Q: The target is a beta-xylosidase from Actinomycetes, possibly just one domain of it. Its sequence is: MDRRARLWLEMSRSYHQKKDSLAALQTLQRATDISEESMRCHPLSRGIAGELVARGGRLVERDARSLATRLGLIV

The binder is a nanobody, and its starting sequence is: QVQLQESGGGLVQAGGSLRLSCAASGQTFSINIMGWFRQAPGKEREFVALINWKLGDTYYADSVQGRFTISRDNAETTVYLQMNSLKPEDTAVYYCAAYVFSGTNPRGFKEYWGQGTQVTVSS

Modelled complex:
């Protein structure tokens, strides 16, 4: 996996754990832009995206659904 | 807009230390992440260290873990990189980076770069 994509994925996890859904979304989008194939195959990226769709709130809902679709989730 | 200015680079013998500084100016209230990348001649720019501005979490490349320490000064919106036990392999141009996320627009991500400061480690 591209080291830069992994870095942004780890940051997304940190923001998600702190319930900062907007920052979690934006960092996951960046990881996905760097390596979409890695993020599509990775359980952590798919897990964060699913949680953002389900519980991320109204501000992030549209972009979280778009990201989840990029990652192959059924939303 | 954010402007970044690096300082503190120079020539140092292997085993020595340097401290880099990066001062941010402009709309600095919106910075979420700051840190350092480096680029050696003929190589791609690589991640060195980043700090999450609000949460204080730090991230290091494996090659510098335990030798480099990133820190911040909130009052001046300045980030530092303390580089200890320097090796010739650390020779590179070091770039400061800042990342801004919009608090109201999920698509408002921006990244800013400084001009770079040269670090040269002689054997």
């Amino acid at each position: 996996m591209d080291r830069r994509a992994r870095l942004w994925l780890e940051m997304s996890r940190s923001y998600h754990q702190k319930k900062d859904s907007l920052a979690a979304l934006q960092t996951l989008q960046r990881a996905t832009d760097i390596s979409e194939e890695s993020m599509r195959c990775h359980p952590l990226s798919r897990g964060i995206a699913g949680e953002l769709v389900a519980r991320g709130g109204r501000l992030v809902e549209r972009d979280a659904r778009s990201l989840a679709t990029r990652l192959g989730l059924i939303v | 807009q954010v402007q970044l200015q690096e300082s503190g680079g120079g020539l140092v013998q292997a085993g020595g230390s340097l401290r880099l500084s990066c001062a941010a100016s402009g709309q600095t209230f919106s910075i979420n992440i700051m840190g350092w990348f480096r680029q050696a001649p003929g190589k791609e720019r690589e991640f060195v260290a980043l700090i999450n501005w609000k949460l204080g979490d730090t991230y290091y490349a494996d090659s510098v873990q335990g030798r480099f320490t990133i820190s911040r000064d909130n009052a001046e919106t300045t980030v530092y990189l303390q580089m200890n036990s320097l090796k010739p392999e650390d020779t590179a141009v070091y770039y400061c980076a800042a990342y801004v996320f919009s608090g109201t627009n999920p698509r408002g991500f921006k990244e800013y770069w400084g001009q770079g400061t040269q670090v040269t480690v002689s054997s």

With residues numbered sequentially along each chain, what is the site like?

A: Every structure and binding outcome here is a prediction from a computed interface, not a measurement. The site is helical. The target's Leu7, Trp8, Met11 and Tyr15 offer a largely hydrophobic surface, covered by binder residues including Ile33 in CDR1, Phe47 in the framework, Leu50 and Tyr59 in CDR2, and Tyr99, Phe101 and Phe109 in CDR3. Polar partners on the target include Ser14, Gln26, Arg30 and Asp63.

Q: Take the starting design as the reference, until a better one replaces it. Is N105G predicted to improve, impair or maintain binding?

A: It is predicted to improve binding greatly, and becomes the reference. In CDR3, Asn105 only grazes the target's Gln26, whereas Gly105 hydrogen-bonds to it through the backbone. The loop's contacts shift: Gly103 takes over from Ser102 in bonding to Gln26, Thr104 settles against the target's Leu22 and Leu25, and Pro106 leaves the target's Leu22 and Asp63. Removing asparagine may let the loop lie closer to the helix.

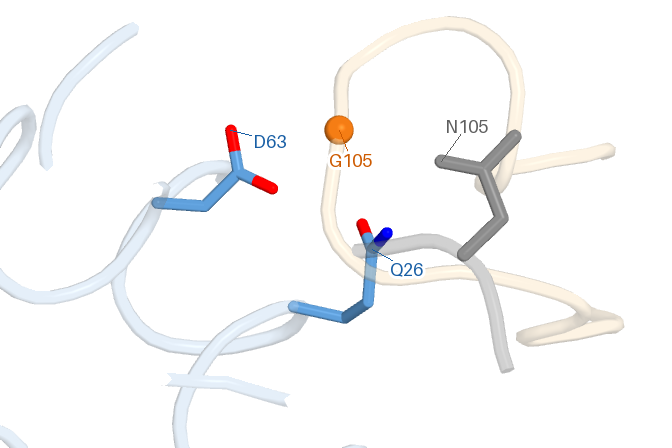
N105G near the target's Gln26 and Asp63, with the old binder laid onto the new pose, the old side chain gray, the new residue orange and target residues blue. Only one of the repeated predictions is pictured each time, with dashes for its possible hydrogen bonds; the description keeps to bonds found in a majority of the models.

Q: How does N32S compare with the reference in affinity?

A: It is predicted to fall short, so Asn32 stays. This CDR1 residue makes a backbone hydrogen bond to the target's Tyr15, which serine hardly reaches. The side chain may help position the backbone for that bond.

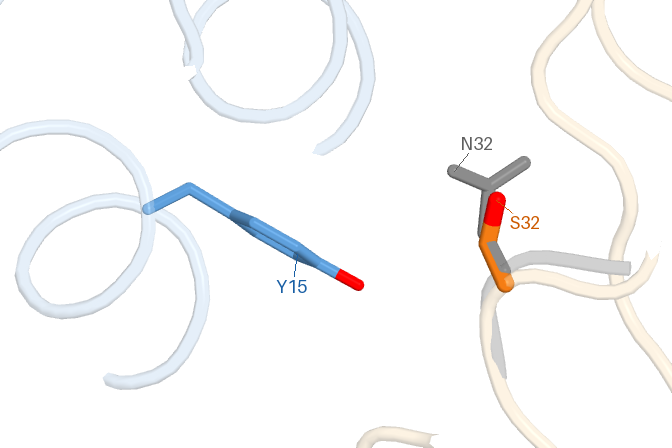
N32S beside the target's Tyr15.

Q: Does T104P gain or lose affinity?

A: It gains predicted affinity and is carried forward. In CDR3, proline keeps threonine's packing against the target's Leu22, Val60 and Asp63, and its backbone bonds to Gln26 and Gln29. It gives up Leu25 and a hydrogen bond to Asp63 but reaches Leu59, while the binder's Phe109 picks up contact with Gln26. The ring probably suits this mostly nonpolar patch and steadies the loop.

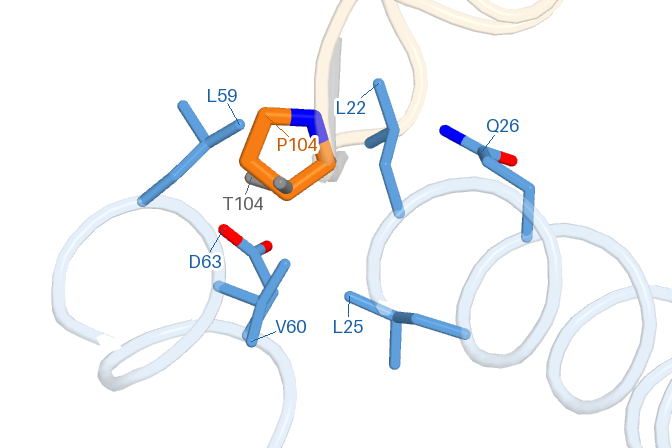
T104P among the target's Leu22, Leu25, Gln26, Leu59, Val60 and Asp63.

Q: Is the N52D design a stronger binder or a weaker one?

A: Neither; it is expected to bind equivalently, and the reference stands. Aspartate at this CDR2 position touches and hydrogen-bonds to the target's Tyr15, as asparagine does. The binder's Asp57 gains a salt bridge to the target's Lys18, but its Leu55 and Phe101 lose Tyr15, and its Pro104 loses the bond to the target's Gln29. These changes may cancel.

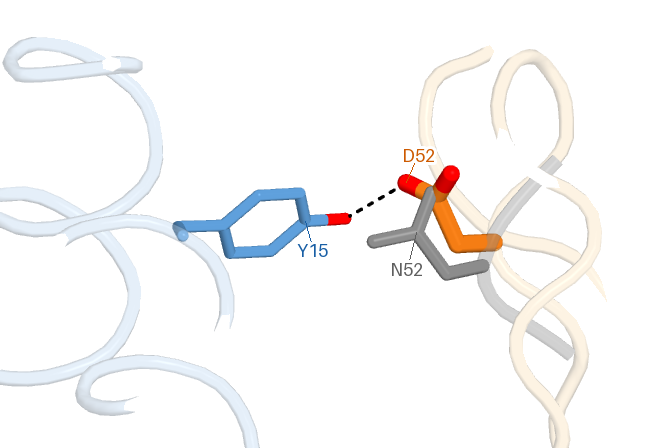
N52D beside the target's Tyr15.

Q: Does the N52L design bind more tightly or more loosely?

A: More tightly, by prediction, and it becomes the reference. Leucine gives up the hydrogen bond to the target's Tyr15 but rests against both Tyr15 and Met11. The binder's Leu55 gains contact with the target's Ser14, while the binder's Asp62 loses a salt bridge to the target's Arg6. Covering nonpolar surface seems worth more here than the polar bond.

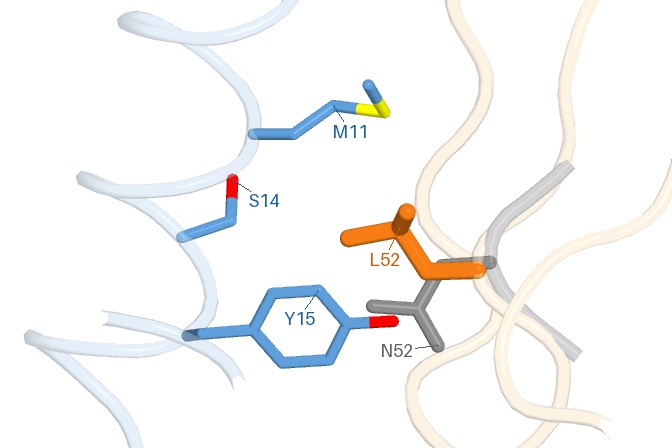
N52L with the target's Met11, Ser14 and Tyr15.

Q: Does binding rise after P104R?

A: No, predicted binding falls, and Pro104 stays. Arginine only brushes the target's Leu59 and Asp63, losing proline's packing and backbone bonds. The binder's Gly105 switches its bond from the target's Gln26 to Asp63. Salt bridges appear from the binder's Asp62 and Glu111 to the target's Arg3 and Arg30, respectively, but apparently cannot compensate.

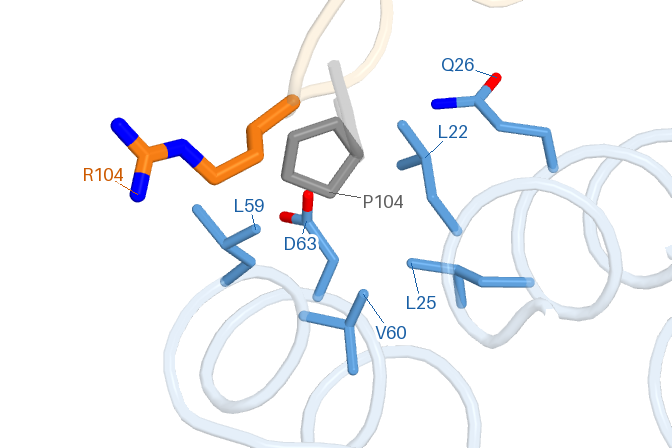
P104R among the target's Leu22, Leu25, Gln26, Leu59, Val60 and Asp63.

Q: Would D57N improve, impair or maintain binding?

A: It is expected to maintain it, and the reference is unchanged. Either side chain at this CDR2 position hydrogen-bonds to the target's Ser14, so the negative charge looks dispensable.

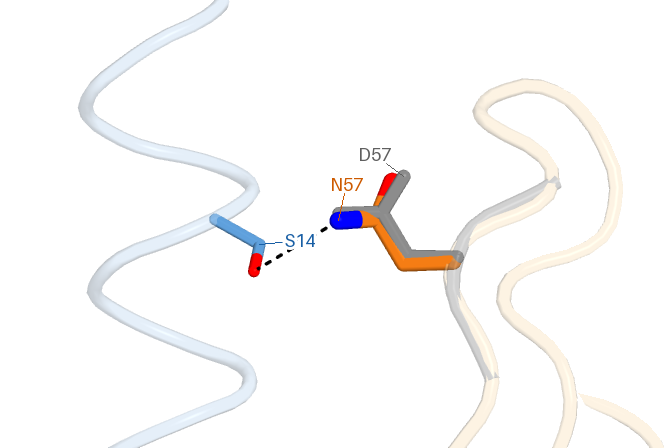
D57N beside the target's Ser14.

Q: How does the affinity of P104W compare with the reference?

A: It is expected to fall short and is not kept. Tryptophan finds no lasting contact with the target, so proline's packing and backbone bonds disappear, although the binder's Ile33 gains contact with the target's Trp8. Hydrophobicity alone seems insufficient at position 104; proline's compact shape probably matters.

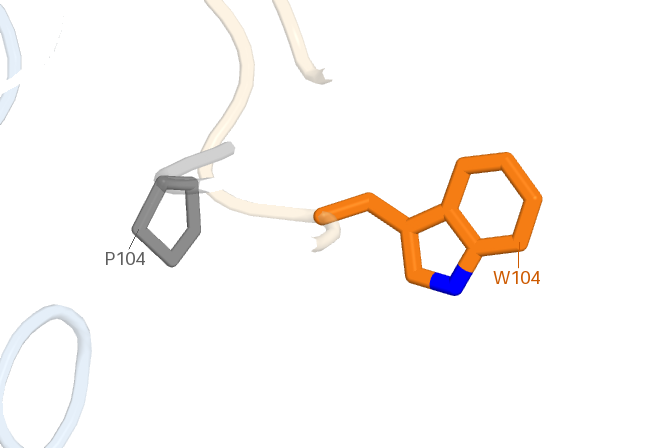
P104W with the old binder laid onto the new pose and no target residue close enough to draw.

Q: Is affinity gained or lost with Y99D?

A: A great deal of predicted affinity is lost, so Tyr99 stays. This CDR3 tyrosine lies against the target's Trp8. With aspartate the binder cannot be placed reliably, so its new contacts are unknown. A small charged group is plausibly a poor replacement for an aromatic ring beside tryptophan.

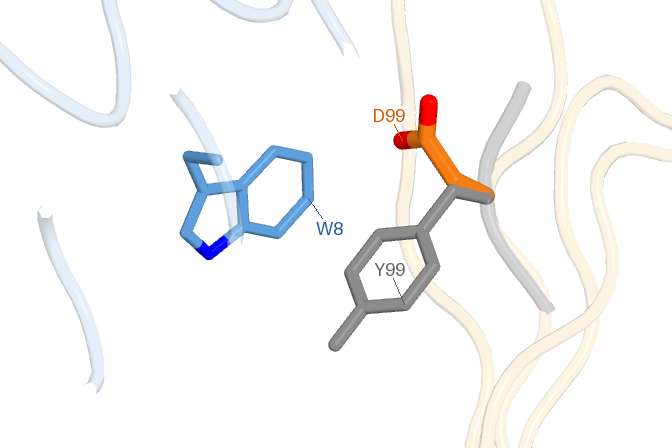
Y99D laid onto the earlier design's pose, beside the target's Trp8.

Q: Does G103R make a stronger binder or a weaker one?

A: Neither; modelled binding is equivalent, and Gly103 stays. Arginine keeps this CDR3 position's backbone bond to the target's Gln26. The binder's Glu111 gains a salt bridge to the target's Arg30, while its Pro104 loses the bonds to the target's Gln26 and Gln29. There appears to be room for a long side chain, without net benefit.

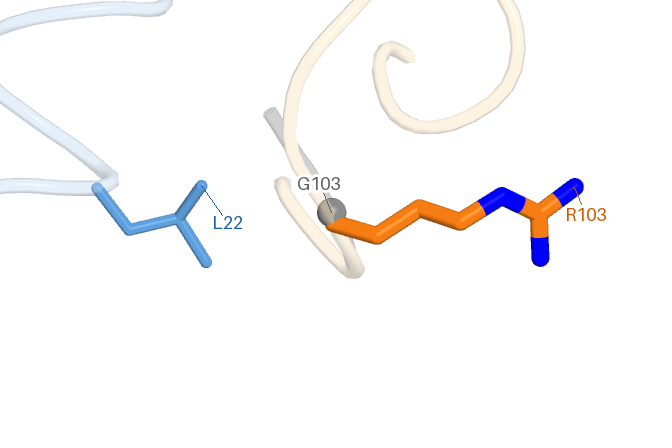
G103R near the target's Leu22.

Q: Is binding tighter or looser with F109E?

A: Much looser in the prediction, so Phe109 is retained. Its ring, in CDR3, lies against the target's Trp8 and Arg30. Glutamate forms a salt bridge with Arg30 but abandons Trp8, and the binder's Phe101 loses the target's Tyr15. Pairing charges apparently cannot replace the aromatic packing.

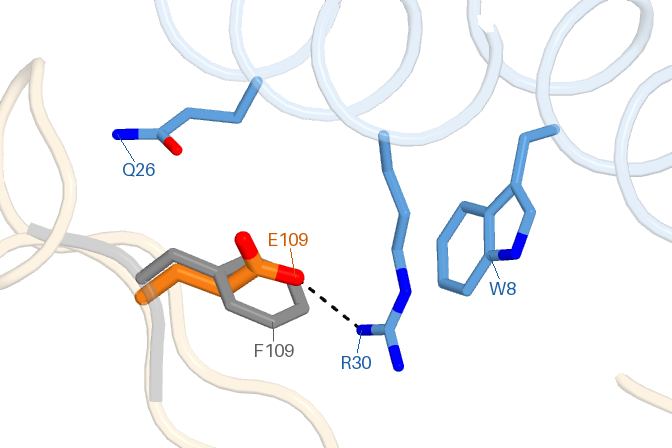
F109E with the target's Trp8, Gln26 and Arg30.

Q: Does Y59M raise binding?

A: No, predicted binding stays flat, and Tyr59 remains. Methionine preserves this CDR2 position's packing against the target's Leu7, Glu10 and Met11. Tyrosine's hydrogen bonds to the target's Ser14 and Glu10 backbone go, as does the bond from the binder's Asp57 to Ser14. That suggests packing is the main contribution here.

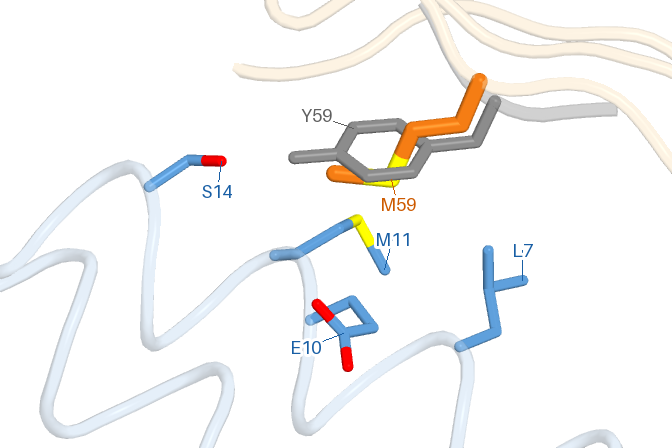
Y59M with the target's Leu7, Glu10, Met11 and Ser14.

Q: What is the estimate for N32D: improved, impaired or maintained binding?

A: Likely maintained, according to the prediction, with no change of reference. Aspartate keeps the backbone bond to the target's Tyr15. It resembles asparagine in shape, which may explain why it is tolerated where the shorter serine is not.

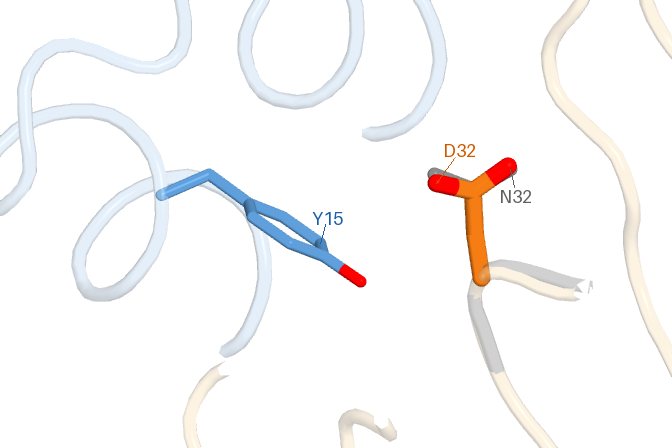
N32D beside the target's Tyr15.

Q: How does D57L measure up to the reference?

A: It matches it closely in predicted affinity, and Asp57 stays. Leucine loses the hydrogen bond to the target's Ser14 and scarcely meets that residue. The binder's Leu55 and Phe101 lose contact with the target's Ser14 and Tyr15, respectively, while its Glu111 gains a salt bridge to the target's Arg30. The hydrogen bond from position 57 thus seems optional.

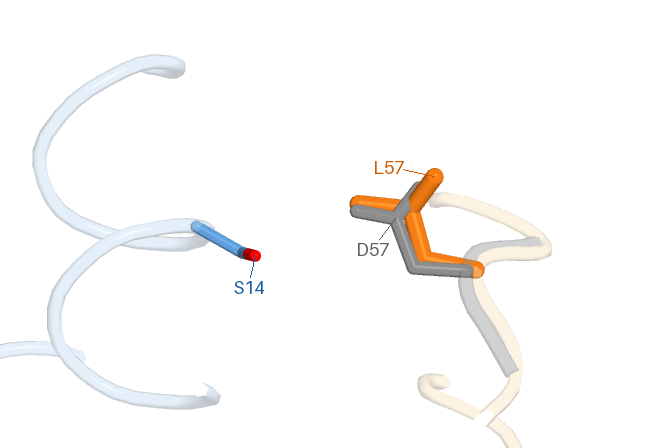
D57L beside the target's Ser14.

Q: Does G105K lose or gain affinity?

A: Neither is predicted, so Gly105 remains. Lysine keeps the backbone bond to the target's Gln26, and the binder's Ile33 gains contact with the target's Trp8. The earlier gain at position 105 therefore probably reflects that backbone arrangement more than any need for glycine itself. The contacts do not explain why lysine allows it and asparagine does not.

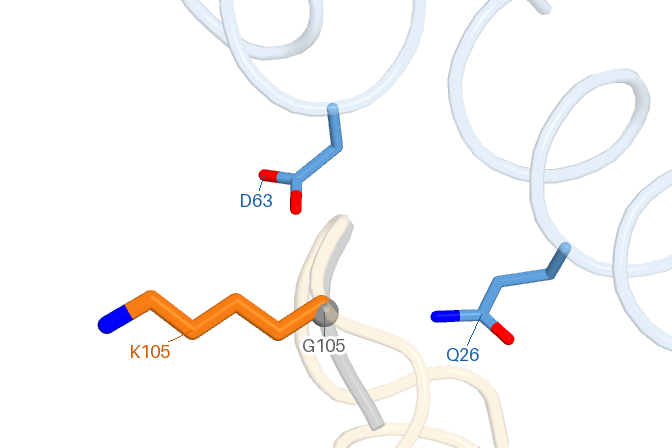
G105K near the target's Gln26 and Asp63.

Q: Which describes the G105P design, a stronger binder or a weaker one?

A: A far weaker one, as computed, and it is set aside. Proline loses the bond to the target's Gln26 and merely skims Asp63. The binder's Gly103 and Pro104 also lose their backbone bonds to the target, though its Glu111 gains the salt bridge to the target's Arg30. Proline lacks a backbone NH and restricts backbone angles, and either property could disrupt this stretch of loop.

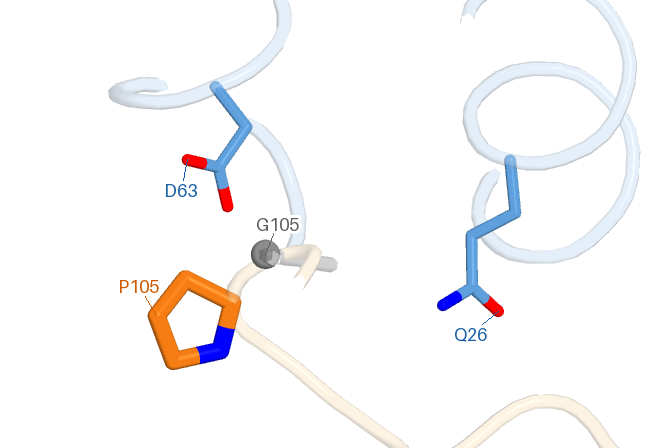
G105P near the target's Gln26 and Asp63.

Q: Does binding rise with L52W?

A: No, it is predicted to fall sharply, and Leu52 stays. Tryptophan still meets the target's Met11 and Tyr15 and adds Ser14. However, the binder's Leu55 loses Ser14 and Tyr15, and its Asp57 trades the Ser14 bond for a salt bridge to the target's Lys18. The binder's Phe37 also gains contact with the target's Leu7. The bulky ring may be pushing its CDR2 neighbours out of place.

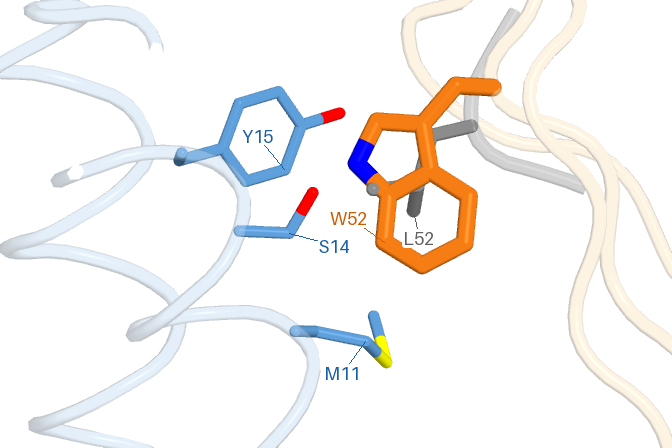
L52W with the target's Met11, Ser14 and Tyr15.

Q: Which design is best overall?

A: The one carrying N52L+T104P+N105G, which is predicted to bind far better than the start and has a confidently modelled interface. Its sequence is: QVQLQESGGGLVQAGGSLRLSCAASGQTFSINIMGWFRQAPGKEREFVALILWKLGDTYYADSVQGRFTISRDNAETTVYLQMNSLKPEDTAVYYCAAYVFSGPGPRGFKEYWGQGTQVTVSS

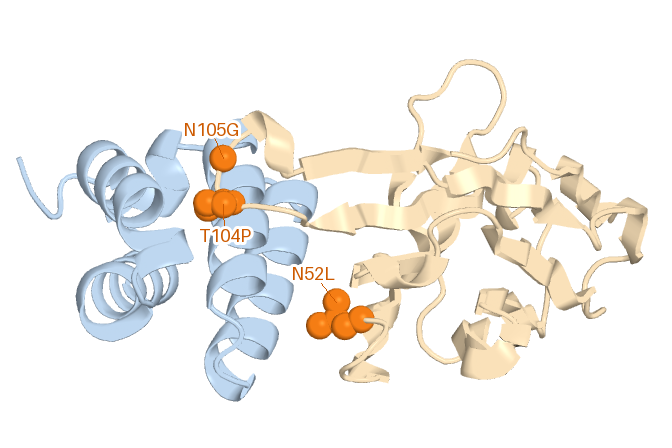
The whole final complex, with the target pale blue, the binder pale orange and side chains that differ from the start as orange spheres.

Q: What does this target want from a binder?

A: The predictions favor aromatic rings at binder positions 99 and 109, against the target's Trp8. Acidic replacements at either are very costly, even where a salt bridge forms. They favor a medium-sized hydrophobic residue at position 52, spanning the target's Met11 and Tyr15, where leucine does better than asparagine or aspartate and far better than tryptophan. The binder's Ile33, Phe47, Leu50, Leu55 and Phe101 add further packing, though no substitution tests them.

In CDR3, the predictions favor a backbone at positions 103 to 105 that can hydrogen-bond to the target's Gln26, with a compact proline at 104 against the target's Leu22, Leu59 and Val60. They disfavor arginine or tryptophan at 104, and asparagine or proline at 105.

Elsewhere on the binder they allow more freedom: glycine or arginine at 103, glycine or lysine at 105, tyrosine or methionine at 59, and aspartate, asparagine or leucine at 57. Position 32 accepts asparagine or aspartate, while serine is best avoided. Overall, the predictions favor well-fitted nonpolar packing and an intact CDR3 backbone arrangement over added salt bridges or sheer bulk.